Researcher: The target is a pyridoxamine 5'-phosphate oxidase N-terminal domain-containing protein from the Terrabacteria group, possibly a single domain of it: MIDPTKPKDAHAEERLRTDQIAWIGTVRPDGRPHLVPIWFLWEGESVLFFSKEDQKIRNLTHNPRATLSLDDTKFGGDVVLMEAEAELLARPSAEVVPPAYFEKYAAGIEGLGMTPEEMTATYRQAVRLRPTRFVSW

The starting nanobody, numbered sequentially along its chain, is: EVQLQESGGGLVQAGGSLRLSCAASGSILSFFNVGWYRQAPGKQREVVAVITSSGSINYVDSVKGRFTISRDNAKNTVYLQMNSLKPEDTAVYYCNVKFVPLGLLEEWGKGTLVTVSS

Co-folded model of the target and the binder:
Amino acid sequence: MIDPTKPKDAHAEERLRTDQIAWIGTVRPDGRPHLVPIWFLWEGESVLFFSKEDQKIRNLTHNPRATLSLDDTKFGGDVVLMEAEAELLARPSAEVVPPAYFEKYAAGIEGLGMTPEEMTATYRQAVRLRPTRFVSW
Amino acid sequence: EVQLQESGGGLVQAGGSLRLSCAASGSILSFFNVGWYRQAPGKQREVVAVITSSGSINYVDSVKGRFTISRDNAKNTVYLQMNSLKPEDTAVYYCNVKFVPLGLLEEWGKGTLVTVSS
Repeated sequence: MIDPTKPKDAHAEERLRTDQIAWIGTVRPDGRPHLVPIWFLWEGESVLFFSKEDQKIRNLTHNPRATLSLDDTKFGGDVVLMEAEAELLARPSAEVVPPAYFEKYAAGIEGLGMTPEEMTATYRQAVRLRPTRFVSW
Repeated sequence: EVQLQESGGGLVQAGGSLRLSCAASGSILSFFNVGWYRQAPGKQREVVAVITSSGSINYVDSVKGRFTISRDNAKNTVYLQMNSLKPEDTAVYYCNVKFVPLGLLEEWGKGTLVTVSS
């Protein structure tokens, strides 16, 4: 998977820790692709994100296969992609969220006009993406 | 929660101008994509102009060159400057905010009426 002793993988992992926006690709029941932005936390071996029960969650209920790409590609020259299997966690976001998530998104949560508690109450579905393949350059 | 208040509507003669304002409370408006929409009697609500959180601006073709959307972050307000108004611009104008990265968060203002007489 990611090997932090390789410079390219170390760079990809640093971007996973610090970048604010990723795009998640999911598949609708009829096979049409769906692609939307998310906030996310890299947990060292997996990605954690929180959501409302919307189209991406309905898609993942039927098909746990997902793709993820970091938003900023530096004009196509600095890309982090993964293929992943999603786990829709049974425990609500408030019981799962690590302090590091709030640290990463403090300004964004405040900008939305929410407390951390309101944010996790609004976006109650926690999802863990377990990477099956990484591609970076 | 985001609370939105539109103002600046009214009655104006064709060829005239109005400036609509959308003031927000409870949030920082620059974190949202902010749009102006309008709904004429008997018609569906349609997008007029959008300013994204990154500052990108888009207009529906029928208002291009006549309307200008702008944002004043210090006042937490988005404006729609409407010039060269036409009777077909008559509608209730709504402010809308959207935030997507967690799942759609969307709020609407109550609307402000613009009437353009010939």

Where does it sit?

Modeller: Its CDR1 rests against the target's helix at Ala107 to Leu112. CDR3 covers the target's Ile21, Pro37, Ile38 and Trp39, and reaches Lys52, Met119 and Tyr123. All structures and outcomes here are predictions, with no binding measurements behind them. Each step is compared with the template, the best design so far.

Researcher: What does G103R do in CDR3?

Modeller: It underperforms badly in silico, with no reliable pose. Gly103 only grazes the target's Lys52, Asp54, Lys56 and Tyr123. Arginine would bring bulk and positive charge beside those lysines, probably an unfavorable combination.

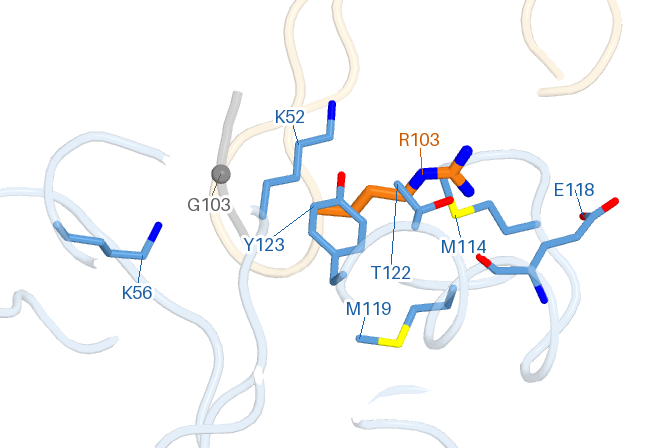
G103R laid onto the earlier pose near target Lys52, Lys56 and Tyr123, with the old side chain gray, the new orange and target residues blue. Each close-up shows one of several predicted models, with close polar atoms joined by dashes; a bond that most other predictions lack is treated as absent in the text.

Researcher: And L102F, next door?

Modeller: This underperforms by a wide margin, and its placement is uncertain. Leu102 nestles against the target's Trp39, Met119 and Tyr123, with a backbone hydrogen bond to Lys52. A rigid ring may not fit where branched leucine does.

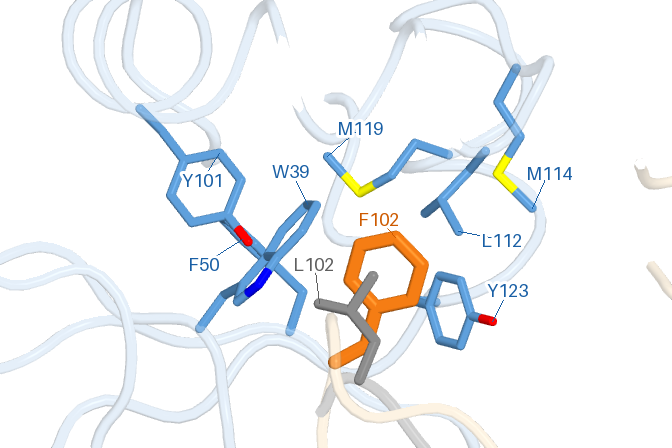
L102F with target Trp39, Met119 and Tyr123.

Researcher: What about S27V in CDR1?

Modeller: The variant underperforms and lacks a dependable pose. Ser27 just brushes the target's Gly111, Leu112 and Gly113, which explains little. Valine's branching might restrict the loop.

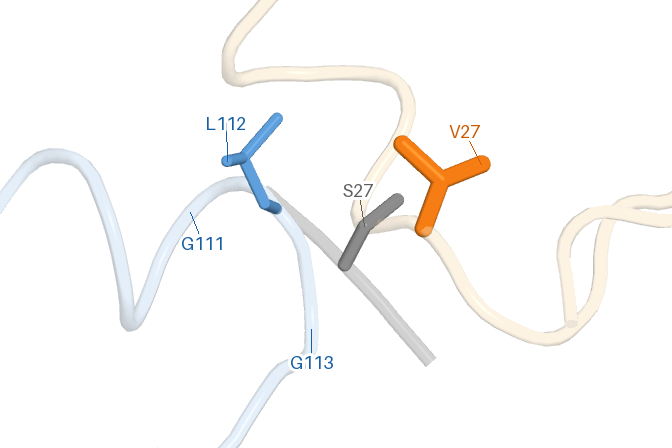
S27V with target Gly111, Leu112 and Gly113.

Researcher: How does L105W fare in CDR3?

Modeller: It underperforms heavily, leaving the binding mode unresolved. Leu105 lightly touches the target's Lys52, Leu112, Met114 and Tyr123. Light contact need not mean spare room, and tryptophan may be too large.

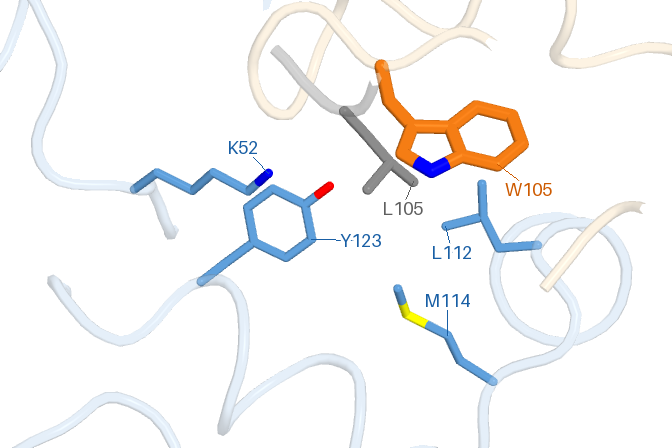
L105W with target Lys52, Leu112, Met114 and Tyr123.

Researcher: Back in CDR1, what of F31R?

Modeller: It greatly underperforms in silico, with no trustworthy placement. Phe31 lies against the target's Ala107, Gly108 and Gly111. Such small residues leave a flat helix face, which probably suits a ring better than a flexible, charged chain.

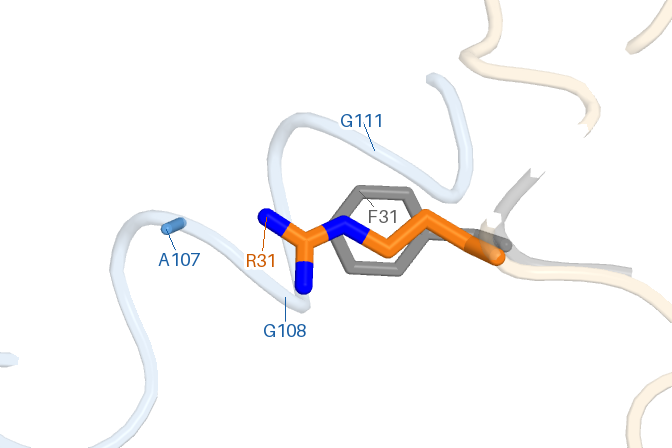
F31R with target Ala107, Gly108 and Gly111.

Researcher: What happens with G26N+G103D, one change in each loop?

Modeller: The pair underperforms severely, and the pose is in doubt. In the template, Gly26 skims the target's Leu112 and Gly113, and Gly103 lies near its Lys52 and Lys56. Losing either glycine could strain a loop, but this step cannot separate them.

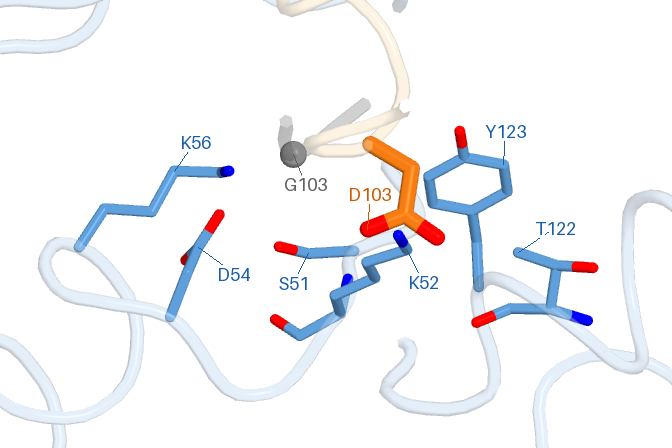
G103D laid onto the earlier pose near target Ser51, Lys52, Asp54 and Lys56.

Researcher: And L104Q in CDR3?

Modeller: It underperforms, without a convincing pose. Leu104 hydrogen-bonds to the target's Lys52 through its backbone, which glutamine could also do, so the contacts leave this unexplained.

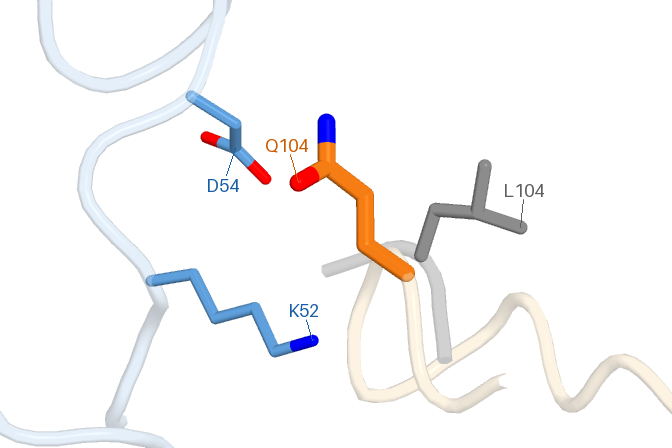
L104Q with target Lys52 and Asp54.

Researcher: How about G26N+F31W, both in CDR1?

Modeller: Together they underperform, and the placement is unreliable. Tryptophan keeps a ring where Phe31 meets the target's helix, while asparagine replaces flexible Gly26 at the edge of the site. Either could be responsible.

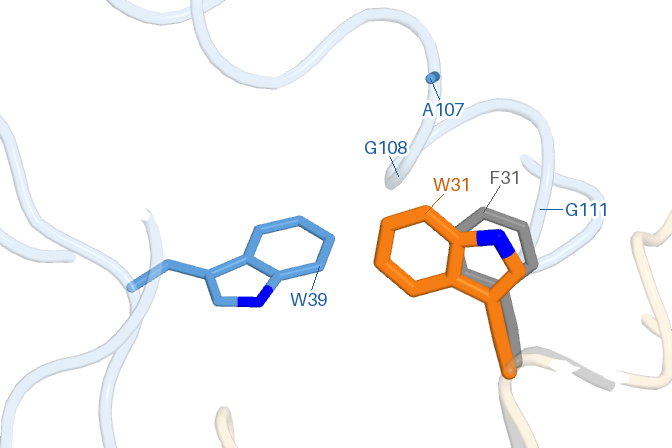
F31W with target Trp39, Ala107, Gly108 and Gly111.

Researcher: What comes of I28D+F32M in the same loop?

Modeller: This design underperforms in silico and has no settled pose. Ile28 contacts the target's Gly111 through packing and a backbone hydrogen bond, and Phe32 leans on its Leu112. Adding a charge or removing a ring could each disturb that nonpolar patch.

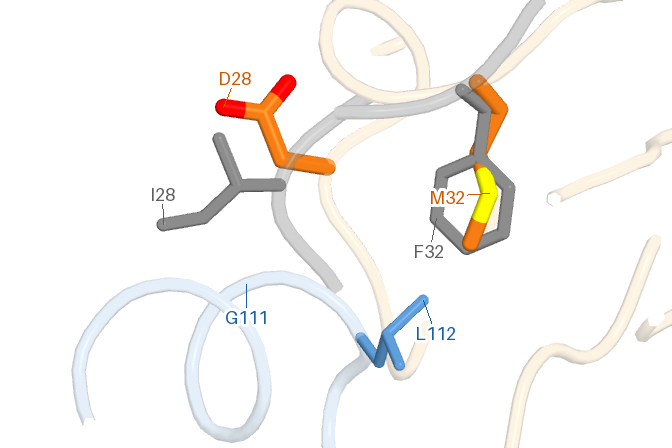
I28D+F32M with target Gly111 and Leu112.

Researcher: And S27G+G103D?

Modeller: It outperforms in silico and becomes the template. Gly27 remains peripheral. Where Gly103 made only glancing contact, Asp103 forms a salt bridge with the target's Lys56, hydrogen-bonds to Ser51 and the Lys52 backbone, and packs against Lys52 and Tyr123, despite the like charge of Asp54 nearby.

The loop's other contacts shift. The binder's Leu102 gains a backbone hydrogen bond to target Tyr123 but loses Met119, and its Leu105 settles against target Leu112. Its Pro101 and Leu104 lose their backbone bonds to target Trp39 and Lys52, respectively. Neither change can take sole credit, and the contrast with G26N+G103D suggests that the accompanying CDR1 change matters.

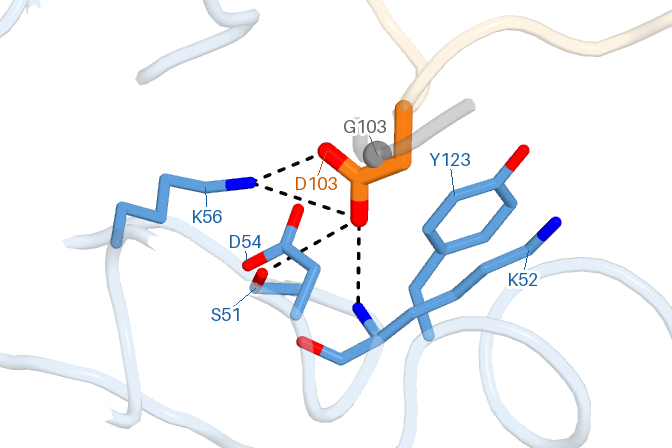
G103D with target Ser51, Lys52, Asp54, Lys56 and Tyr123.

Researcher: What does D103N do to this template?

Modeller: It underperforms sharply, with no credible pose. Asparagine is similar in size and can hydrogen-bond, but cannot form the salt bridge with the target's Lys56. That suggests the negative charge matters here.

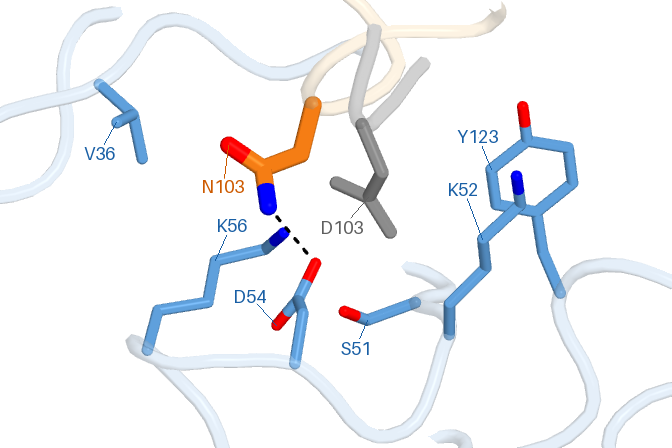
D103N with target Ser51, Lys52, Asp54 and Lys56.

Researcher: And D103P?

Modeller: Proline also underperforms by a long way, its placement uncertain. It offers no side-chain partner for the target's Ser51 or Lys56, and it may distort the loop.

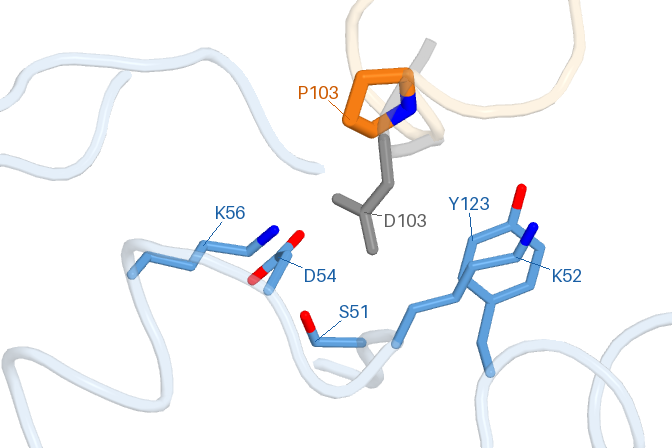
D103P with target Ser51, Lys52 and Lys56.

Researcher: What about F99Y, earlier in CDR3?

Modeller: Tyrosine outperforms phenylalanine in silico and is carried forward. The ring still packs against the target's Trp39 and Leu112, and the residue now hydrogen-bonds to Trp39. The added hydroxyl plausibly supplies that bond without sacrificing packing.

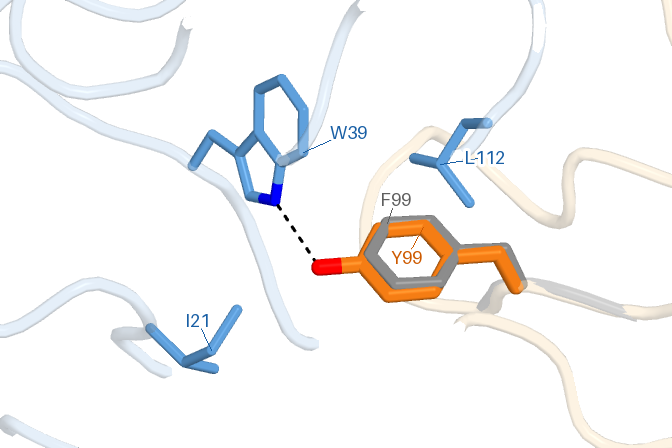
F99Y with target Ile21, Trp39 and Leu112.

Researcher: Then Y99M?

Modeller: It underperforms drastically, and no pose is dependable. Methionine is hydrophobic but lacks both ring and hydroxyl, so the target's Trp39 and Leu112 seem to need more than a greasy neighbor.

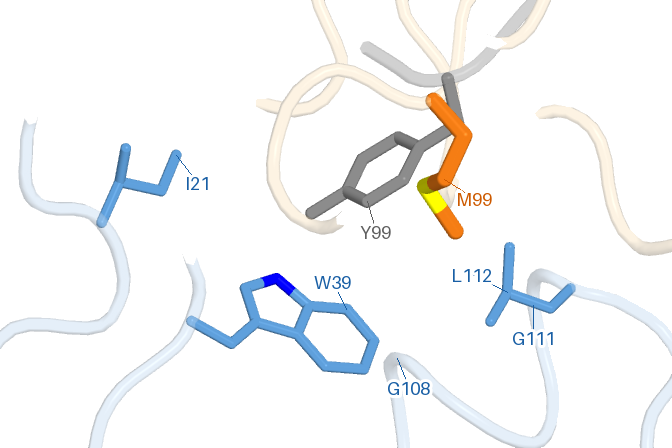
Y99M with target Trp39 and Leu112.

Researcher: How does P101A+D103G come out?

Modeller: The combination underperforms. Pro101 covers the target's Ile21, Pro37 and Ile38, whereas Ala101 keeps only Pro37 and adds a backbone bond to Trp39. Gly103 gives up aspartate's salt bridge and hydrogen bonds. The binder's Leu104 regains its bond to target Lys52, while its Leu102 loses the one to Tyr123. The restored backbone bonds apparently do not compensate, though the cost cannot be divided between the changes.

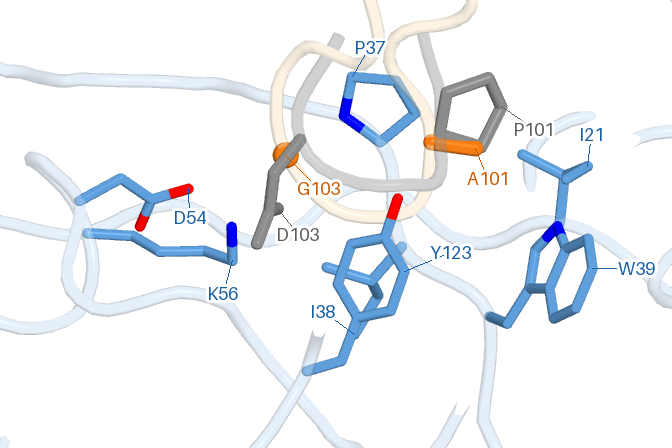
P101A+D103G with target Ile21, Pro37, Ile38, Trp39 and Lys56.

Researcher: What does F31W do alone?

Modeller: It outperforms in silico, giving a new template. Trp31 keeps phenylalanine's contacts with the target's Ala107, Gly108 and Gly111 and extends to Leu112, so the broader ring probably covers the helix better. This casts suspicion on G26N in the earlier pairing, although the template differs too.

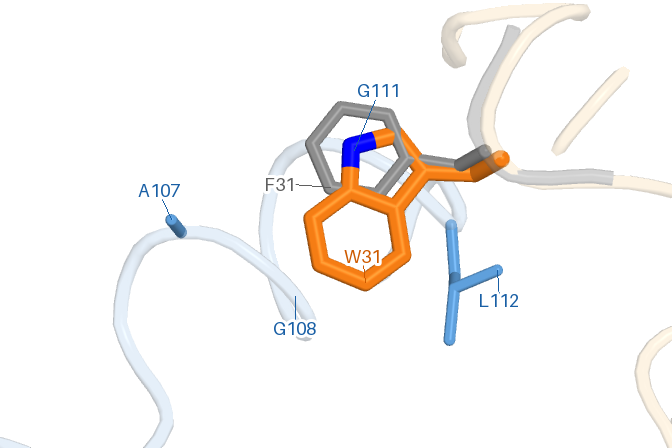
F31W with target Ala107, Gly108, Gly111 and Leu112.

Researcher: And P101I in CDR3?

Modeller: Isoleucine underperforms by a large margin. It packs against the same target residues, Ile21, Pro37 and Ile38, but the binder's Val100 loses its contact with Pro37. That seems too little to explain the drop; proline may also hold the loop in shape.

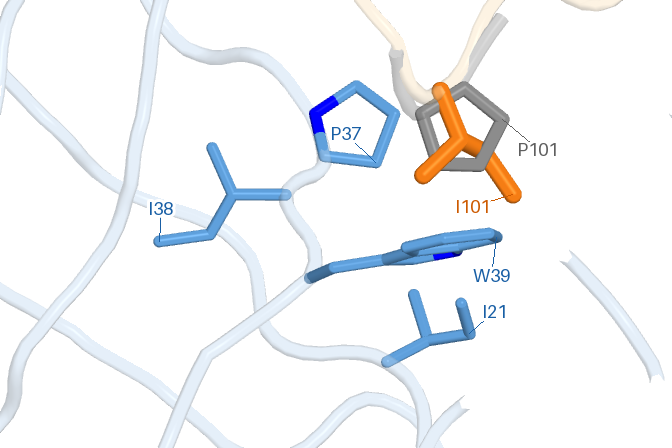
P101I with target Ile21, Pro37, Ile38 and Trp39.

Researcher: What about G26L+L102F?

Modeller: The pair underperforms steeply, with an unresolved pose. Gly26 grazes the target's Glu110 and Gly113, while Leu102 sits against its Trp39 and Tyr123. L102F alone also fares poorly on the starting design, so it may account for this, but G26L could contribute.

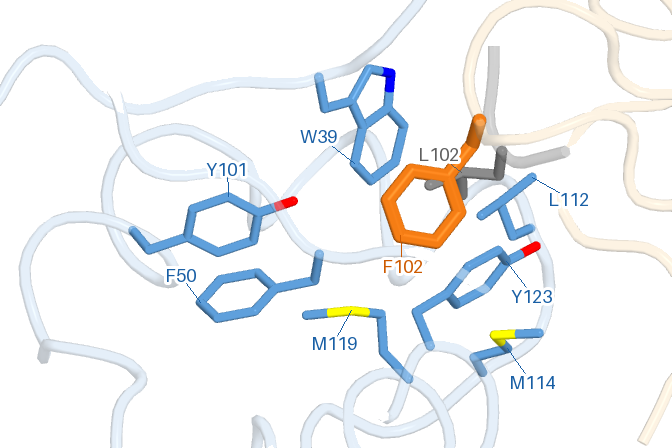
L102F with target Trp39, Met119 and Tyr123.

Researcher: Which design is best overall?

Modeller: The one carrying S27G+F31W+F99Y+G103D. It far outperforms the start in silico, with a confidently predicted interface: EVQLQESGGGLVQAGGSLRLSCAASGGILSWFNVGWYRQAPGKQREVVAVITSSGSINYVDSVKGRFTISRDNAKNTVYLQMNSLKPEDTAVYYCNVKYVPLDLLEEWGKGTLVTVSS

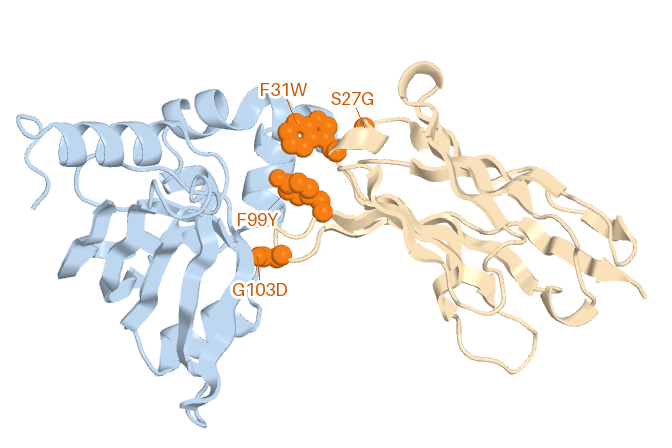
The final complex, with the target pale blue, the binder pale orange and side chains that differ from the start as orange spheres.

Researcher: So what does this target want from a binder?

Modeller: The predictions favor nonpolar packing with precisely placed polar groups. In CDR1, they favor a broad aromatic at 31 against the target's glycine-rich helix face, with Ile28 and Phe32 retained beside target Gly111 and Leu112. In CDR3, they favor tyrosine at 99 to pack against and hydrogen-bond to target Trp39, Val100 and Pro101 over the Pro37 region, and leucine at 102 against Trp39 and Tyr123. Aspartate at 103, introduced together with Gly27, supplies the negative charge facing target Lys56.

They disfavor arginine at binder positions 31 and 103, neutralizing Asp103, removing the ring at 99, replacing Pro101, and swapping the leucines for an aromatic at 102 or 105 or glutamine at 104. Keeping Gly26 also looks prudent, although it is only ever changed alongside another residue.